Client: Which surface of the target does the binder cover?

Consultant: In the models, the nanobody covers a mostly helical face of POP5, a subunit of ribonucleases P and MRP, here from Taphrinales. All structures and changes in binding are computed, with none measured.

Client: The target sequence is: MVRLKNRYILFEVLHPSTEVLSISQRQLVDMLRDEVALNFGKHGSGLLASSLHLKYYSSMTGRGILQADRAHYRLAWAALTYLKLPGQHRVSNEAIGPVIKVLGISGTIRKAEERLISVDQHQLFIQG

The starting nanobody is: EVQLVESGGGLVQAGGSLRLSCVASGINISYNPLAWYRQPPGNERDWVATIINDMPFYADSVKGRFTVSRDNAKNTLYLQMNSLEPEDTATYYCWDRDDRIWGQGTLVTVSS

Here is the predicted structure of the unmutated complex.
């Protein structure tokens, strides 16, 4: 019997309406691993070392799916929430510049992909 | 000028409790990711607990026994340590992620 081992975190990088400052998949993964280490130390980094994977990321939409194991996905979720992106700064506890918003968490990659498609369709409808 | 100061450490028997405090001065630590680390004698500094937006996270070795919390009005981070074991003996440090500063540490010794 196959047991659920992973959680899939759907997220979006929200940019100000300016020229695109591209954040590559590799840069994002490196920044996420650093954020885990800053907040949870070597212990937290070890818990996610083999399970943290960026399964999908589009620099065009800013949307991605981050995989983490079921036992420790909350560490990855926290890292996404507190990640400071290039060009981001704070004014009166509000982030200015690009920020990450978590859109949902799924038990399977298929459900995360379905939710991503739904979000993309909604966004096109609003802007179109 | 800017500093974090830990207090509340001391000698306690196994099974006992202590409450550590970390008071910030010269900076406002409200809403910052804050953490407790500990350094056992002769060993490297280990992560204990983190609090982010009032959500607590714990190392497996302390889960269920330790509680991290903060009081933003007092600019203070807390660690309530219950059911202490000799393995909890260490110098405990607080850490402010955004300002990247450590406290001086407070020693906790748990006797058997």
């Amino acid at each position: 019997m196959v047991r659920l081992k992973n959680r899939y975190i759907l997220f979006e990088v929200l940019h100000p309406s300016t020229e695109v400052l591209s954040i590559s998949q590799r840069q994002l993964v490196d920044m996420l691993r650093d954020e885990v280490a800053l907040n949870f130390g070597k212990h937290g980094s070890g818990l996610l070392a083999s399970s943290l994977h960026l399964k999908y990321y589009s620099s065009m939409t800013g949307r991605g799916i981050l995989q983490a194991d079921r036992a420790h996905y909350r560490l990855a979720w926290a890292a996404l929430t507190y990640l400071k992106l290039p060009g981001q700064h704070r004014v009166s506890n509000e982030a200015i510049g690009p920020v990450i918003k978590v859109l949902g968490i799924s038990g399977t990659i298929r459900k995360a992909e379905e939710r991503l498609i739904s979000v993309d369709q909604h966004q096109l409808f609003i802007q179109g | 000028e800017v500093q974090l100061v830990e207090s509340g450490g001391g000698l306690v028997q196994a099974g006992g409790s202590l409450r550590l405090s970390c008071v910030a001065s010269g900076i406002n630590i409200s809403y910052n990711p804050l953490a407790w680390y500990r350094q056992p004698p002769g060993n490297e500094r280990d992560w204990v607990a983190t609090i982010i937006n009032d959500m607590p996270f714990y190392a497996d070795s302390v889960k269920g026994r330790f509680t991290v919390s903060r009081d933003n009005a007092k600019n203070t981070l807390y660690l309530q340590m219950n059911s202490l074991e000799p393995e909890d003996t260490a110098t405990y440090y607080c850490w402010d992620r955004d300002d990247r500063i450590w406290g001086q540490g407070t020693l906790v010794t748990v006797s058997s």

Consultant: Numbering runs sequentially along each chain, without an antibody scheme. Each candidate is compared with the working design, the best so far. Initially that is the starting nanobody, whose placement on the target is uncertain.

Client: What does W95F do in the binder's CDR3?

Consultant: Predicted affinity decreases. Phenylalanine is smaller than tryptophan and lacks its hydrogen-bond donor, but neither version docks reliably, so I cannot tie the loss to a contact.

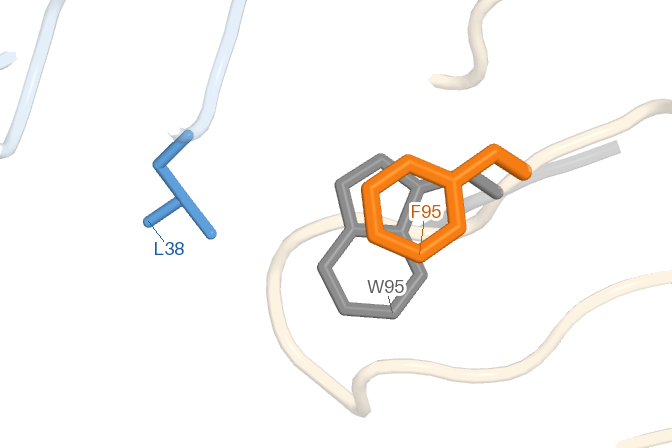
W95F beside target L38, with the old side chain gray, the new one orange and target residues blue. Each close-up shows one of several predicted models, with close polar atoms joined by dashes; the text counts only contacts that most of the models share.

Client: And I52V, in CDR2?

Consultant: Predicted affinity is about the same. The side chain loses a carbon while staying branched and hydrophobic. The pose remains unsettled, and we keep isoleucine.

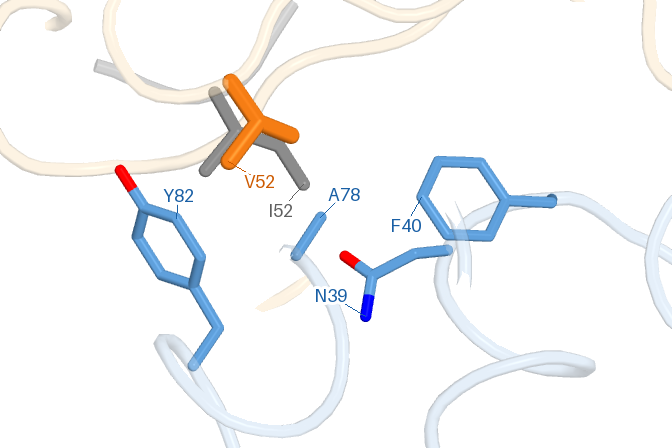
I52V with target N39, F40, A78 and Y82.

Client: What about N53M, next door?

Consultant: It leaves predicted binding essentially unchanged. A longer, nonpolar side chain replaces a small amide, but with no dependable placement there are no contacts to compare. It is not adopted here.

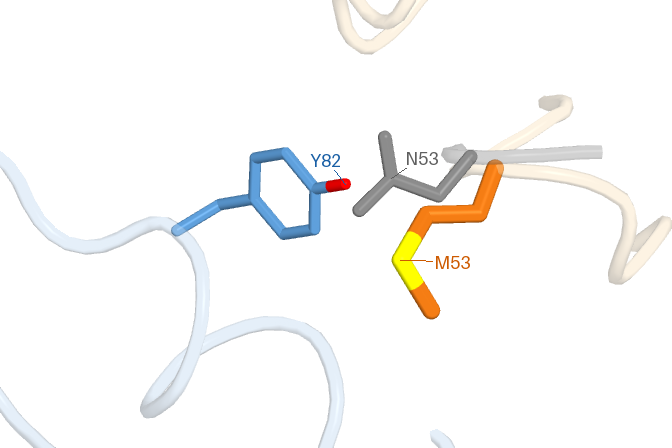
N53M with target Y82.

Client: How does R97A fare in CDR3?

Consultant: It is predicted to impair binding. Alanine gives up arginine's reach and positive charge. Either might matter, though the docking is too uncertain to say which.

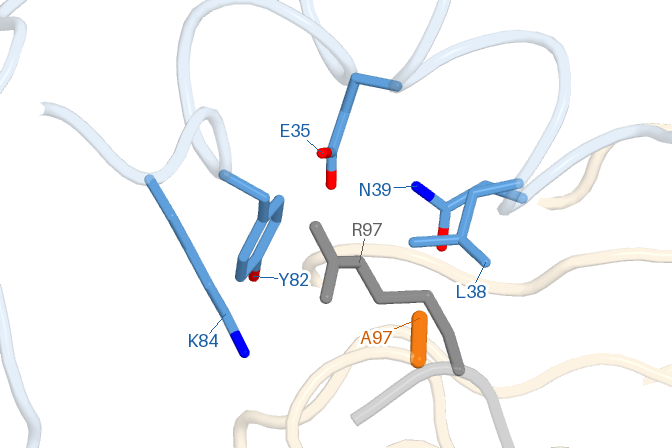
R97A with target E35, L38, N39, Y82 and K84.

Client: And T50R, in CDR2?

Consultant: Predicted affinity decreases. A long, charged side chain may be hard to accommodate in place of a small threonine, but that is a guess without a trustworthy pose. The starting nanobody remains the working design.

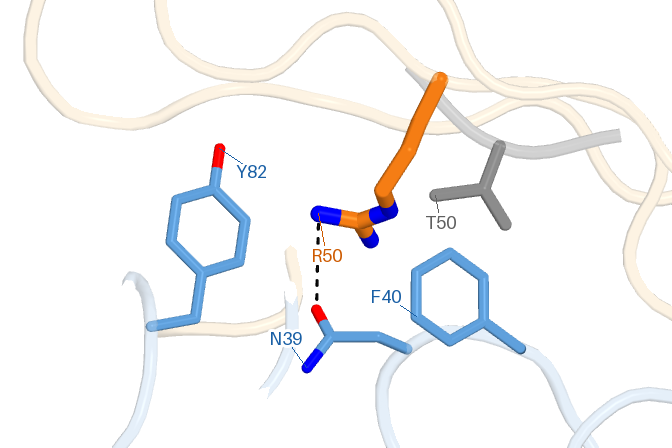
T50R with target N39, F40 and Y82.

Client: What happens with A59Y, toward the end of CDR2?

Consultant: This substitution is predicted to improve binding. The nanobody now has a credible pose, with the tyrosine resting against target H43 and L47. An aromatic ring offers far more surface than alanine's methyl group, and bridging those residues plausibly helps settle the binder. A59Y enters the working design.

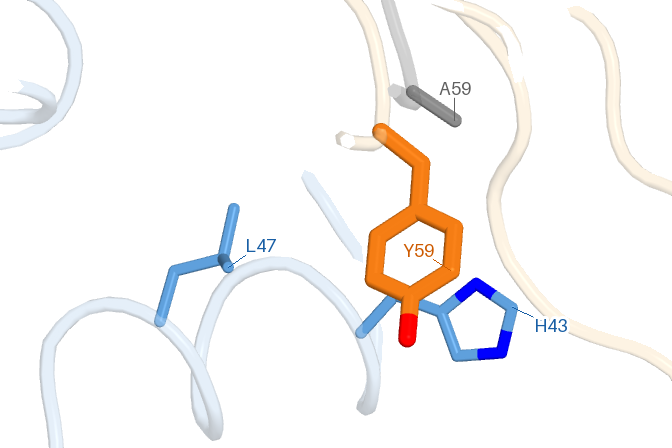
A59Y with target H43 and L47.

Client: What does F57L do, also in CDR2?

Consultant: Predicted affinity increases greatly. Phenylalanine lies against target F40, R74, L75 and A78, and leucine keeps all of these except A78. Meanwhile, binder W47 gains contact with target L75, binder M55 with target R74, and binder D60 with target L47. I infer that the smaller hydrophobic side chain lets the surrounding binder surface fit more closely. The working design becomes F57L/A59Y.

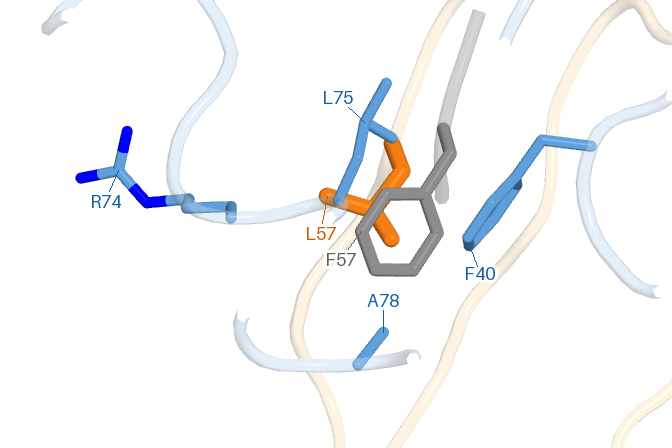
F57L with target F40, R74, L75 and A78.

Client: And Y59I on that background?

Consultant: It is predicted to impair binding. Isoleucine still touches target H43 but no longer reaches L47. Binder D46 and the backbone of binder W47, both in the framework, also lose their hydrogen bonds to H43. New contacts, including a salt bridge from binder D98 to target R90, apparently do not compensate. Hydrophobicity alone seems insufficient here, so tyrosine stays.

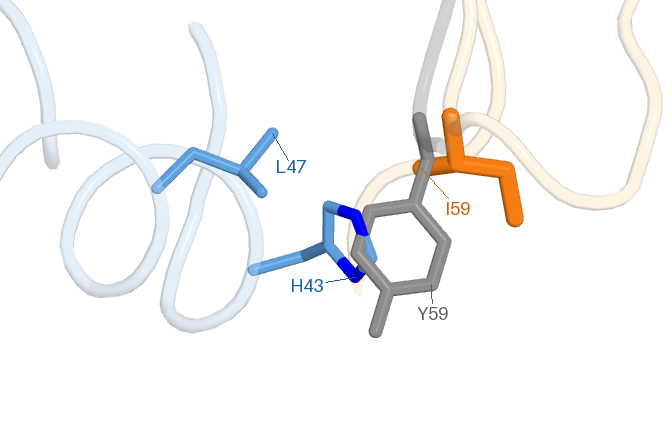
Y59I with target H43 and L47.

Client: What does N53M do in the current working design?

Consultant: Here predicted affinity increases. Asparagine only grazes target T81, whereas methionine settles against W77, A78, T81 and Y82. A flexible, nonpolar chain suits that largely hydrophobic stretch of helix. Binder I52 also gains contact with target A78, although binder D60 and R97 give up some packing.

The same substitution was neutral earlier, which suggests that it pays only once the rest of the binder is seated. The working design is now N53M/F57L/A59Y.

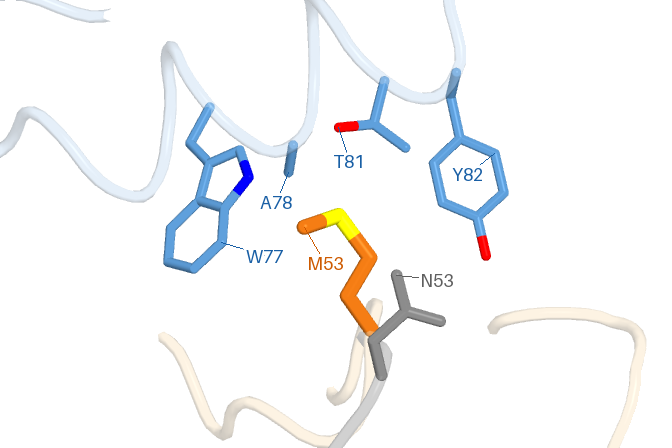
N53M with target W77, A78, T81 and Y82.

Client: How about L57Y?

Consultant: Predicted affinity decreases sharply. In this working design, leucine contacts target F40 and R74, and tyrosine adds L75 and A78. However, binder E44 and D46 lose their packing against target K42, and D46 loses its hydrogen bond to that residue's backbone. Phenylalanine also reached A78 and fared worse than leucine, so a ring here may shift the binder out of its best fit. Touching more of the target locally can cost contacts elsewhere. We keep leucine.

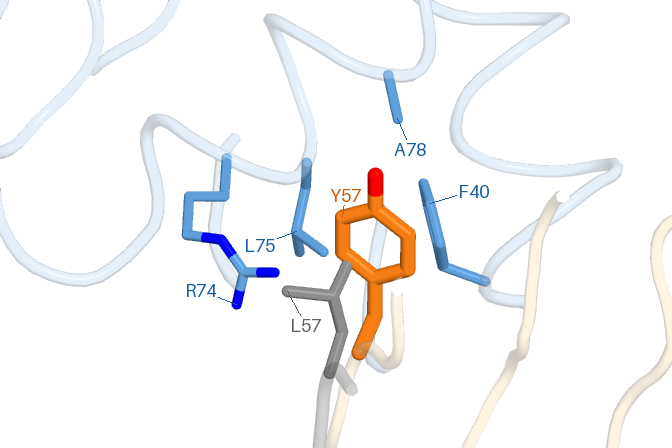
L57Y with target F40, R74, L75 and A78.

Client: What is the effect of Y59F?

Consultant: Predicted affinity holds roughly steady. Phenylalanine meets target H43 and L47 just as tyrosine does. That implies the ring does the work and the hydroxyl adds little. With no clear advantage, the working design retains tyrosine.

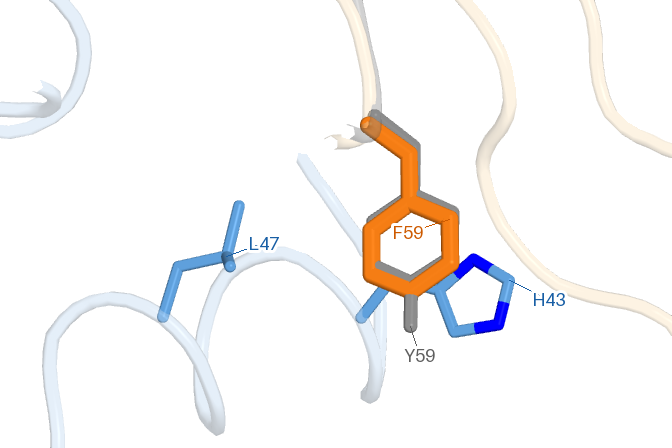
Y59F with target H43 and L47.

Client: And Y59H?

Consultant: Histidine is predicted to impair binding. It packs against target H43 and forms a hydrogen bond with it, but contact with L47 disappears. Binder D60 gains interactions with H43, while binder D46 and W47 lose their hydrogen bonds to it, as they did with isoleucine. The smaller, more polar ring seems unable to span H43 and L47 while preserving that network. Tyrosine stays.

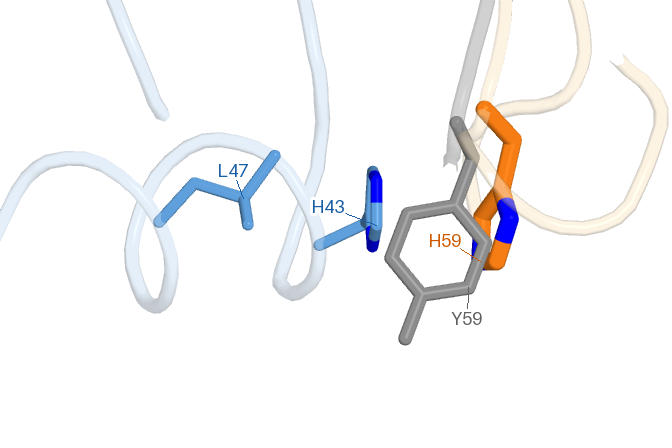
Y59H with target H43 and L47.

Client: What does M53R do?

Consultant: Predicted affinity decreases. Arginine only brushes target T81 and Y82, giving up methionine's packing across W77, A78, T81 and Y82. It has ample length, but its charged tip is probably a poor match for this patch. Binder Y37 and R97 gain hydrogen bonds to the target backbone, yet the candidate still falls short of the working design.

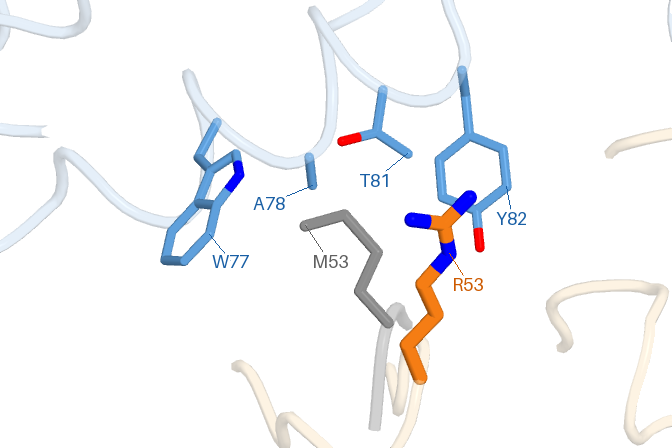
M53R with target W77, A78, T81 and Y82.

Client: And I52Y?

Consultant: This substitution is predicted to impair binding. Tyrosine keeps isoleucine's contacts with target A78 and Y82 and adds a hydrogen bond to T81. But the adjacent binder M53 loses its packing against W77, A78 and T81. The bulky ring probably displaces its neighbor, at a cost the new bond cannot repay. Isoleucine remains.

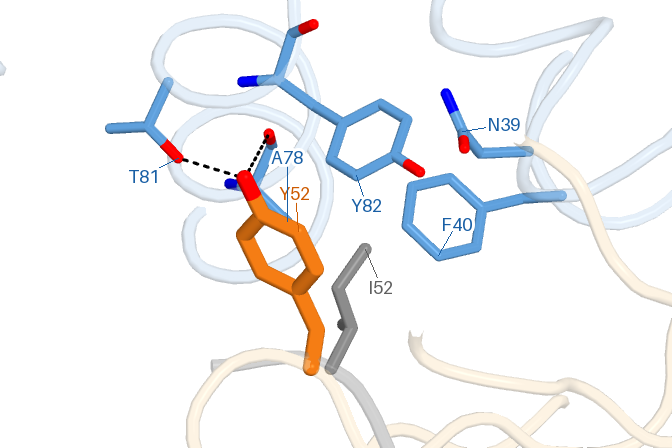
I52Y with target N39, F40, A78, T81 and Y82.

Client: How does L57A fare?

Consultant: Predicted affinity decreases by a large margin. Alanine loses leucine's contacts with target F40 and R74 and makes only a glancing one with L75. Binder W47 also stops packing against target H43 and L75. Taken with the aromatic variants, this suggests a narrow size preference: a methyl group leaves the space underfilled, while a ring is too bulky. Leucine stays.

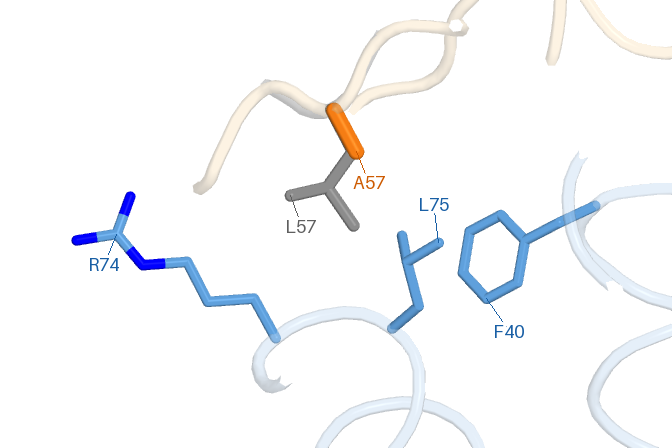
L57A with target F40, R74 and L75.

Client: What about P33V, in CDR1?

Consultant: It is predicted to impair binding. Both side chains lie against target Y82, so the direct contact does not explain the result. Elsewhere, binder I52 loses target A78, binder M53 loses target W77, and binder Y37 moves its hydrogen bond from the backbone of target G41 to that of N39. Proline's rigidity may help keep these residues aligned, and we retain it.

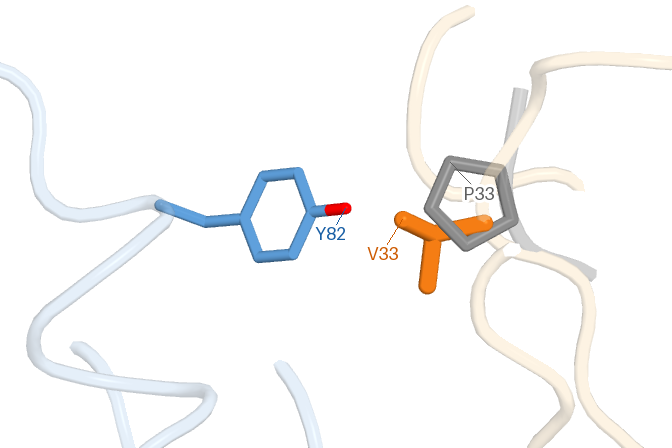
P33V with target Y82.

Client: And M53H?

Consultant: Predicted affinity decreases. Histidine makes only slight contact with target T81, and methionine's packing against W77, A78 and Y82 is gone. Binder R97 picks up target L38, apparently too little to compensate. Like asparagine and arginine, this polar side chain fails to settle on the patch, so methionine stays.

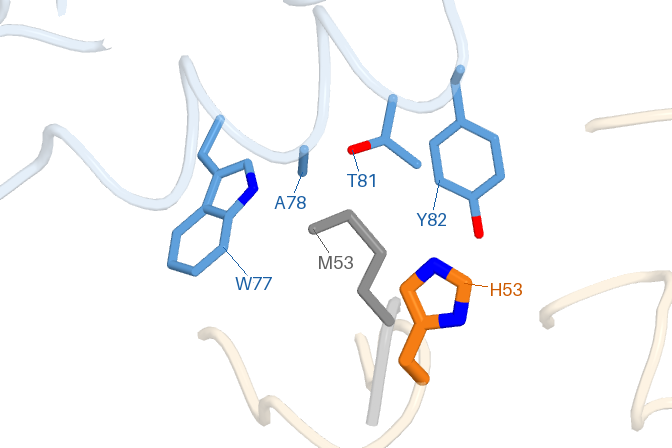
M53H with target W77, A78, T81 and Y82.

Client: Which design comes out best overall?

Consultant: N53M/F57L/A59Y, with all its substitutions in CDR2. Its predicted affinity is far higher than that of the starting nanobody, and its interface is modelled with confidence, although real binding remains unknown.

Its sequence is: EVQLVESGGGLVQAGGSLRLSCVASGINISYNPLAWYRQPPGNERDWVATIIMDMPLYYDSVKGRFTVSRDNAKNTLYLQMNSLEPEDTATYYCWDRDDRIWGQGTLVTVSS

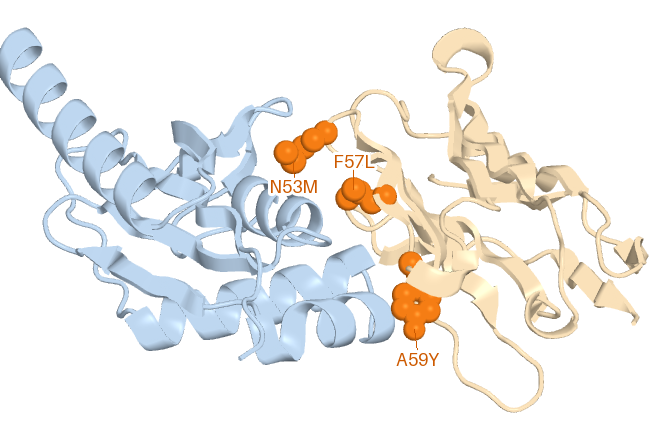
The whole final complex, with the target pale blue, the binder pale orange and the side chains that differ from the start as orange spheres.

Client: So what does this target want from a binder?

Consultant: The predictions favor well-fitted hydrophobic side chains in CDR2. Binder position 53 prefers flexible, nonpolar methionine across target W77, A78, T81 and Y82. Position 57 prefers medium-sized leucine against target F40 and R74. Position 59 prefers tyrosine or phenylalanine, spanning target H43 and L47. Isoleucine at 52 and proline at 33 are worth keeping beside target Y82.

The framework also carries the modelled interface. Binder W47 lies against target F40, H43 and L75, binder D46 hydrogen-bonds to target K42 and H43, and binder E44 forms a salt bridge with K42. In CDR3, binder R97 forms a salt bridge with target E35 and a hydrogen bond with N39. These roles rest mainly on the structure, since R97 was changed only before the pose settled and the others were never varied.

The predictions argue against polar or charged side chains at 53, aromatic rings or alanine at 57, isoleucine or histidine at 59, and a bulky ring at 52. Above all, they disfavor gaining a local contact at the expense of the packing and hydrogen bonds around it.